# Residue changes at an antibody interface with a (2Fe-2S)-binding domain protein

The target is the BFD domain protein, a (2Fe-2S)-binding domain protein from Thermincola.

Target sequence: MAPENKLISNDNLCPVCGKQGAGVKNETVRHLVKDNLVESVGSDDYSLCMTEDCEVVYFKPDIVFYRHDLTVPVWFKNNANPRYICYCNRVTQEQIENAVINGNARTVKDVARLTGAMKNGQCLLNNPTGKCCGPVIQQIIDNALLQK

Starting antibody Fv, each chain numbered sequentially from its first residue: VH: EVQLQESGPSLVKPSQTLSLTCSVTGDSIYRFFFSWIRKFPGNKLEYMGYIGPDGRAYYHPSLKSRISITRDTSKNQYYLQLNSVTTEDTATYYCASRSGRVWGAGTTVTVSS VL: DIVLTQSPATLSVTPGDSVSLSCRASQSVGIKLHWYQQKSHESPRLLIKYASQLASGIPSRFSGSGSGTDFTLSINSVETEDFGMYFCQQSSSYTFTFGGGTKLEIK

All structures here are computed models, and every effect on binding is an estimate drawn from them, with no experimental test so far.

## 1. Trial 1: VL G30R and VL K49R

Two VL changes were made to the starting design, which served as the first baseline. G30, in CDR-L1, had no lasting contact with the target. K49, a framework residue, formed a salt bridge with target D44. Both positions received arginine.

The pair ranked lower than the baseline, which stayed as it was. The model did not place the variant with confidence, so there were no new contacts to read. Arginine and lysine are both positively charged, so a loss of charge at position 49 cannot be the explanation. Which change did the harm remains open.

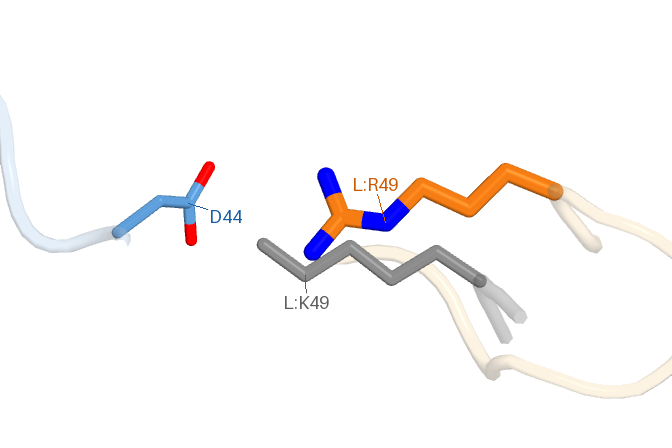
VL K49R beside target D44, with the old side chain in gray, the new one in orange and the target in blue. Here and below, any dashes link polar atoms that lie close in one sampled model; the discussion ignores those that don't recur across predictions.

## 2. Trial 2: VH F33Y and VH S99V

F33, in CDR-H1, packed against target P15, D62 and V64, and its backbone paired with the backbone of D62. S99, in CDR-H3, hydrogen-bonded to D62 through both its backbone and its side chain. The changes were F33 to tyrosine and S99 to valine.

This was a predicted loss, and neither change was kept. Again the variant had no reliable modeled placement. Tyrosine adds a polar hydroxyl to a ring that had packed partly on nonpolar residues, which may have suited the site poorly. Valine may have contributed too, since the trial does not separate them.

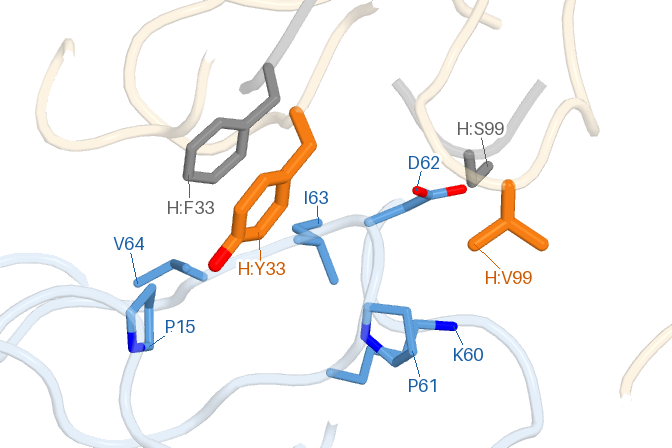
VH F33Y and VH S99V near target P15, K60, P61, D62, I63 and V64.

## 3. Trial 3: VH S99N and VL K32R

Position 99 of VH changed again, this time from serine to asparagine. The second change was in CDR-L1 of VL, where K32 made a salt bridge with target D11 and was replaced by arginine.

Predicted binding was reduced, and the baseline remained the starting design. No trustworthy contacts emerged for either new residue. Asparagine is still polar and arginine still positive, so neither lost polarity nor lost charge accounts for the result. Both new side chains are larger than the old ones, but the model does not show whether size was the problem.

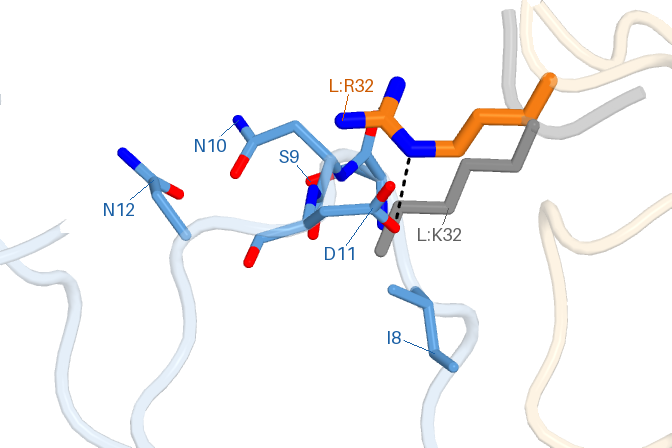
VL K32R near target I8, S9, N10, D11 and N12.

## 4. Trial 4: VH R31D and VH S97G

R31, in CDR-H1, had a wide set of contacts. It packed on target L37, I63, V64 and F65, formed a salt bridge with D69, and bonded to the backbone of V64 through both its side chain and its backbone. S97, in CDR-H3, hydrogen-bonded to D62. The changes put aspartate at 31 and glycine at 97.

The variant ranked lower, and the baseline did not change. Its position on the target could not be modeled confidently. A likely reason is charge: aspartate is negative, as is D69, so the salt bridge would give way to repulsion. Glycine also removes the S97 side chain, and its share of the loss is unknown.

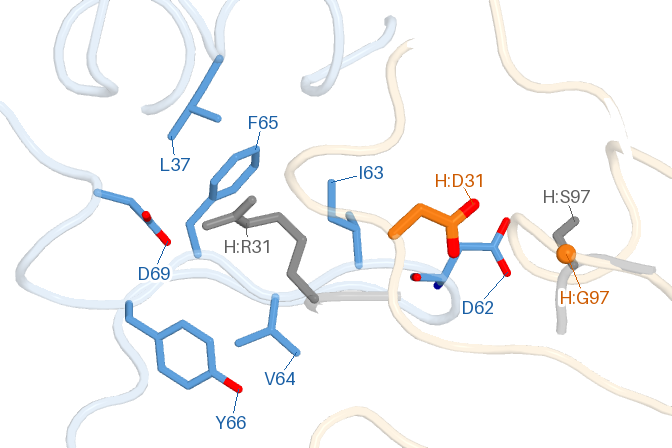
VH R31D and VH S97G, laid onto the earlier design's pose, near target L37, D62, I63, V64, F65, Y66 and D69.

## 5. Trial 5: VH Y30L and VH F32N

Both changes fell in CDR-H1. Y30 packed on target Y66 and H68, and F32 packed on I63. Leucine replaced the tyrosine, and asparagine replaced the phenylalanine.

Together they were predicted to be damaging, so the starting design was still the baseline. The model gave no dependable view of the new contacts. Asparagine is polar and lacks an aromatic ring, which probably makes it a poor partner for the hydrophobic I63. The effect of Y30L cannot be judged from this pair.

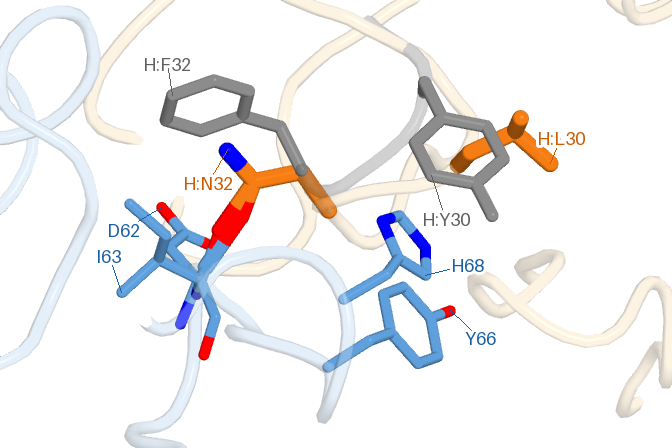
VH F32N and VH Y30L near target D62, I63, Y66 and H68.

## 6. Trial 6: VH S99L and VL I31K

S99 of VH, still bonded to target D62 through backbone and side chain, was changed to leucine. In CDR-L1 of VL, I31 packed on target L7 and was changed to lysine.

Predicted binding improved, and both changes entered the baseline. L99 packed on P61 and kept its backbone hydrogen bond to D62, while K31 had no lasting contact. The modeled pose also shifted. The Y30 backbone now bonded to Y66, F33 reached P61, and the VL K32 side chain bonded to the backbone of S9. In exchange, the R31 side-chain bond to the V64 backbone and the S97 bond to D62 were lost. Hydrophobic contact between L99 and P61 may have helped, though the shift and the paired change prevent firm credit.

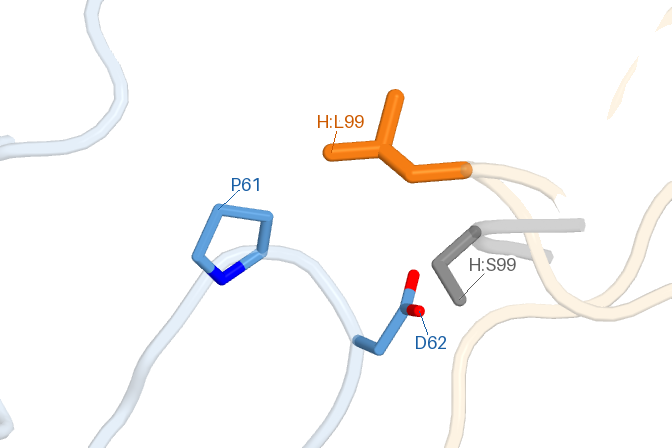
VH S99L near target P61 and D62.

## 7. Trial 7: VH F33L and VH R101S

In the new baseline, VH F33 packed on target P15, P61, D62, I63 and V64, with its backbone paired to that of D62. R101, in CDR-H3, made only marginal contact with D62. The changes were F33 to leucine and R101 to serine.

The result was a predicted gain, and both changes were carried forward. L33 kept the backbone pairing and packed on P15, D62 and I63, a smaller set than before. S101 hydrogen-bonded to D62 through both backbone and side chain. Elsewhere, VH Y50 packed on I8 and bonded to its backbone, and P53 packed on P15. Y30 lost a bond to H68, and VL S91 and S92 lost theirs to S9. The new polar contacts of S101 with the acidic D62 are a plausible source of the gain, but the pair was not separated.

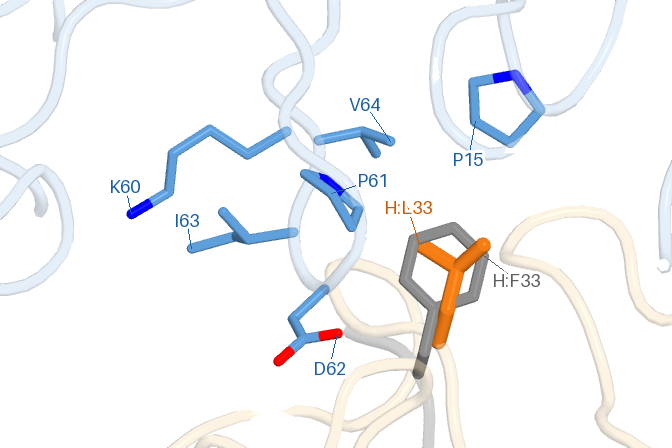
VH F33L near target P15, K60, P61, D62, I63 and V64.

## 8. Trial 8: VH Y30I and VL T95P

VH Y30 now packed on target Y66 and H68 and bonded to Y66 through its backbone. VL T95, in CDR-L3, had only a slight contact with S9. Isoleucine was placed at the first position and proline at the second.

This variant ranked higher and became the baseline. I30 kept both the backbone bond and the packing on Y66 but no longer touched H68, and P95 had no lasting contact. Around them, VH R31 packed on Y66 instead of I63, the R98 side chain bonded to the I8 backbone, and VL Y94 packed on I8. VH Y50 lost its bond to the I8 backbone, and VH Y58 its packing on L7. Isoleucine's hydrophobic side chain seems compatible with the Y66 ring, although the contacts alone do not explain the gain.

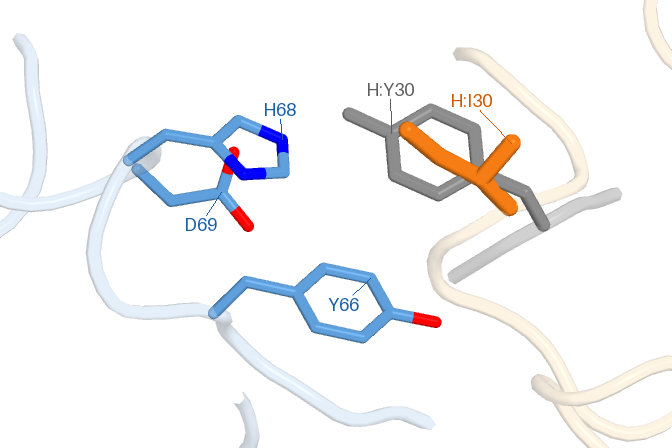
VH Y30I near target Y66, H68 and D69.

## 9. Trial 9: VH L33P and VH S101R

This trial revisited two positions changed earlier. L33 packed on target D62 and I63 and paired with D62 through its backbone, and it became proline. S101, bonded to D62 through backbone and side chain, went back to arginine.

Predicted binding was strongly reduced, and the baseline kept L33 and S101. The variant's modeled placement was too uncertain to interpret. Proline's rigid ring restricts the backbone, which may have been costly at a position that relies on backbone pairing. Undoing S101 may also have counted.

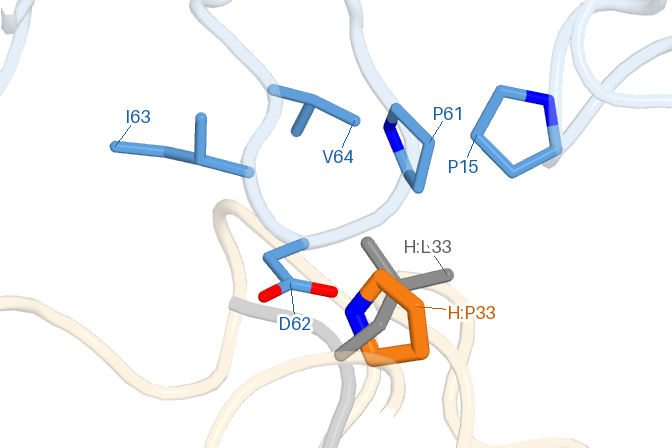
VH L33P, laid onto the earlier design's pose, near target P15, P61, D62, I63 and V64.

## 10. Trial 10: VH P53I and VL S92Y

P53, in CDR-H2, packed on target P15 and V64 and bonded to Y66 through its backbone. VL S92, in CDR-L3, had a backbone bond to S9. Isoleucine replaced the proline, and tyrosine replaced the serine.

The variant ranked far lower and was not adopted, yet this time its contacts could be read. I53 packed on P15, V16 and V64 but lost the bond to Y66. Y92 packed on I8 and paired with the S9 backbone. VH R98 gained a bond to S9, and VL Y94 paired with the L7 backbone and packed on S9. On the other side, VH R31 came off Y66, and L33 lost its packing on D62 and I63. That lost packing may have contributed, but the contacts do not fully explain so large a drop.

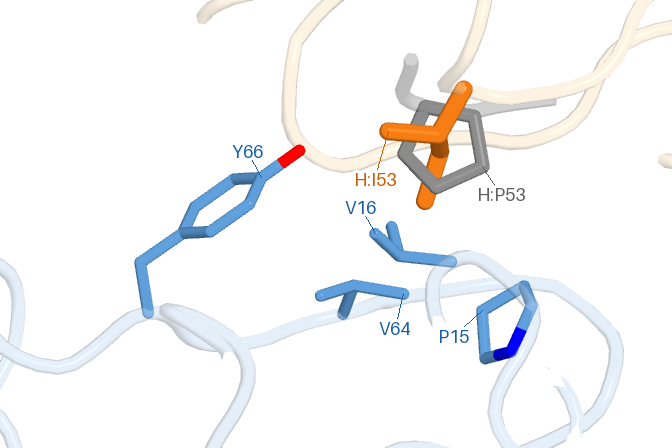
VH P53I near target P15, V16, V64 and Y66.

## 11. Trial 11: VH I30K and VH D54G

I30 packed on target Y66 and bonded to it through its backbone. D54, in CDR-H2, packed on V16. The changes were I30 to lysine and D54 to glycine.

A large predicted loss followed, leaving the baseline unchanged. K30 kept only the backbone bond, G54 had just a faint contact with P15, and the pose shifted. VH R31 gained a side-chain bond to the V64 backbone but lost its packing on F65 and Y66, and D27 lost its bond to S40. P53 reached I63, and the R98 side chain bonded to the S40 backbone. Replacing a hydrophobic side chain with a charged one beside Y66 probably hurt, with D54G as a possible second cause.

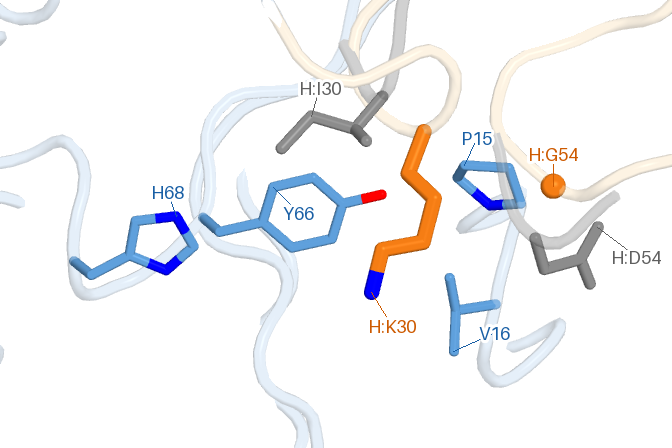
VH I30K and VH D54G near target P15, V16, Y66 and H68.

## 12. Trial 12: VH I30V and VH S97H

The same I30, with its packing and backbone bond on target Y66, was changed to valine. S97, which packed on D62 and hydrogen-bonded to it, was changed to histidine.

The pair was predicted to be severely damaging, and the baseline held. No credible set of new contacts was available. Valine is hydrophobic and only slightly smaller than isoleucine, whereas histidine is much bulkier than serine. Crowding at position 97 is therefore a reasonable suspicion, but no more than that.

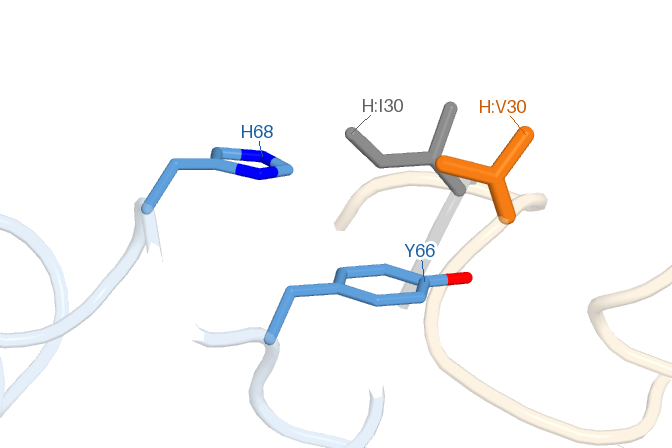
VH I30V, laid onto the earlier design's pose, near target Y66 and H68.

## 13. Trial 13: VH R31N and VL S91N

R31 packed on target L37, V64, F65, Y66 and D69, paired with the V64 backbone, and held its salt bridge with D69. VL S91, in CDR-L3, had a marginal contact with S9. Asparagine was introduced at both positions.

Predicted binding fell sharply, and the baseline stayed in place. The model could not settle the variant on the target. Asparagine is shorter than arginine and uncharged, so it cannot form the salt bridge with D69, a likely reason for the loss. S91N was not tested separately.

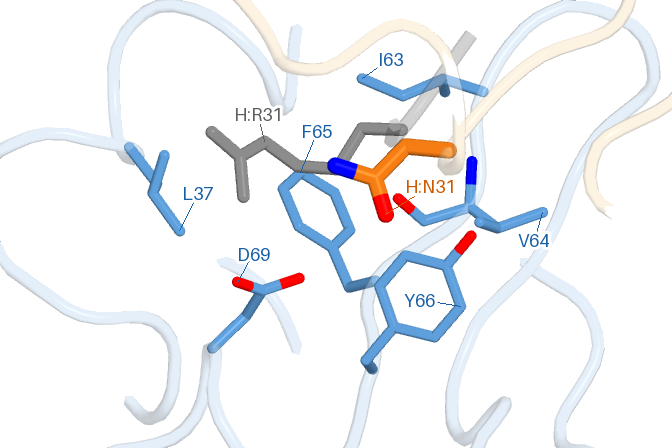
VH R31N, laid onto the earlier design's pose, near target L37, I63, V64, F65, Y66 and D69.

## 14. Trial 14: VH F32Y and VL S93V

F32 packed on target I63, and VL S93, in CDR-L3, only grazed S9. Tyrosine replaced the phenylalanine, and valine replaced the serine.

Together the changes were predicted to be advantageous, and both joined the baseline. Y32 still packed on I63, while V93 had a marginal contact with L7. VH R98 gained a bond to S9, and the backbones of VL S92 and Y94 paired with those of S9 and L7. VH D27 lost its bond to S40, Y50 its packing on I8, and P53 its backbone bond to Y66. Tyrosine keeps the aromatic ring, which fits the preserved contact with I63, but the contacts do not show where the gain arose.

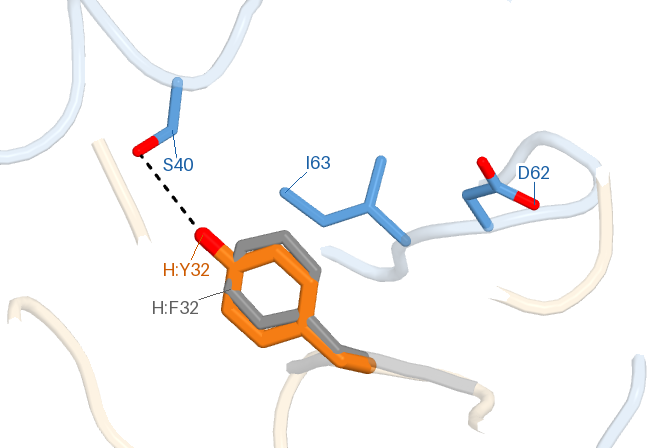
VH F32Y near target S40, D62 and I63.

## 15. Trial 15: VL Q53E and VL S92G

Q53, in CDR-L2, had no lasting contact with the target. S92 paired with the S9 backbone through its own backbone. The changes were Q53 to glutamate and S92 to glycine.

Predicted binding was essentially unchanged, and the baseline was retained without them. G92 kept the backbone pairing, E53 lay near the like-charged D44, and VH R98 lost its bond to S9. The S92 pairing did not depend on a side chain, which may be why glycine was tolerated.

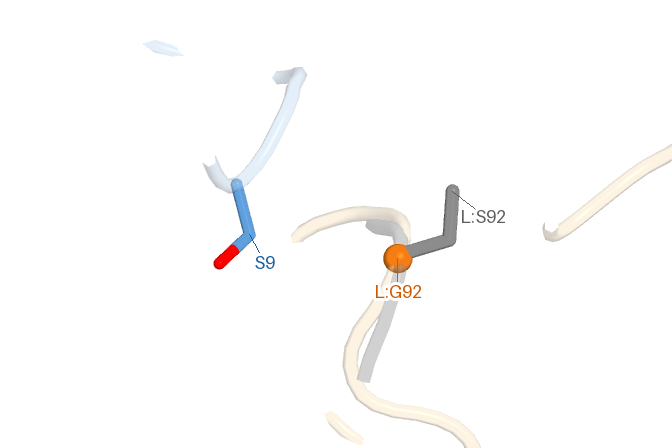
VL S92G near target S9.

## The final design

The best design overall was the baseline set in trial 14. It differs from the start by Y30I, F32Y, F33L, S99L and R101S in VH, and by I31K, S93V and T95P in VL. It ranked far higher than the starting design, and its modeled interface was confident.

Final sequence: VH: EVQLQESGPSLVKPSQTLSLTCSVTGDSIIRYLFSWIRKFPGNKLEYMGYIGPDGRAYYHPSLKSRISITRDTSKNQYYLQLNSVTTEDTATYYCASRLGSVWGAGTTVTVSS VL: DIVLTQSPATLSVTPGDSVSLSCRASQSVGKKLHWYQQKSHESPRLLIKYASQLASGIPSRFSGSGSGTDFTLSINSVETEDFGMYFCQQSSVYPFTFGGGTKLEIK

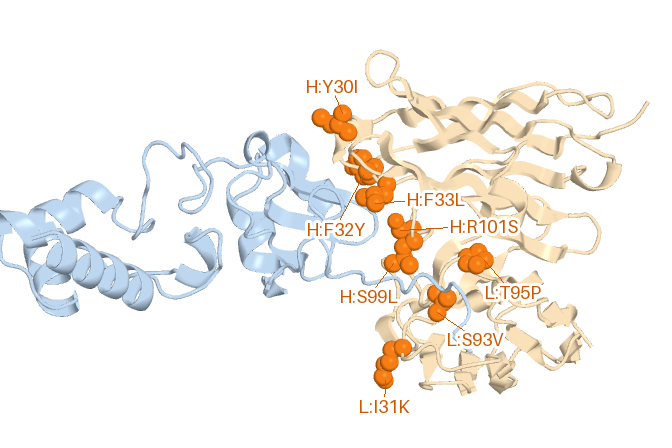
The whole final complex, with the target in pale blue, the binder in pale orange and the side chains that differ from the start as orange spheres.

## What this target wants from a binder

The predictions favor a CDR-H1 that lies along target residues I63 to Y66. At VH 31 they favor arginine, which packs widely and pairs with D69; aspartate and asparagine both came with losses. An aromatic residue suits position 32 against I63, and leucine served well at 33, where backbone pairing with D62 persisted. At position 30, isoleucine was the best choice seen beside Y66, and a charged lysine there is best avoided. Leucine and valine were tried only alongside other changes, so they are not ruled out.

In CDR-H3, the predictions favor small, polar serines at 97 and 101 near D62, and leucine at 99 packing on P61. Valine and asparagine at 99 appeared only in losing pairs. In CDR-H2, P53 is worth keeping against P15 and V64, with some doubt because P53I was tested together with S92Y.

In VL, lysines at 32 and 49 suit the S9 to D11 loop and D44. Arginine at either position came with a loss, so positive charge alone may not be enough. CDR-L3 contributes largely through backbone pairing with L7 and S9, which leaves some side-chain freedom at position 92, where glycine was tolerated but tyrosine was part of a large loss. Because every trial combined two changes, these preferences are best treated as hypotheses to test one at a time.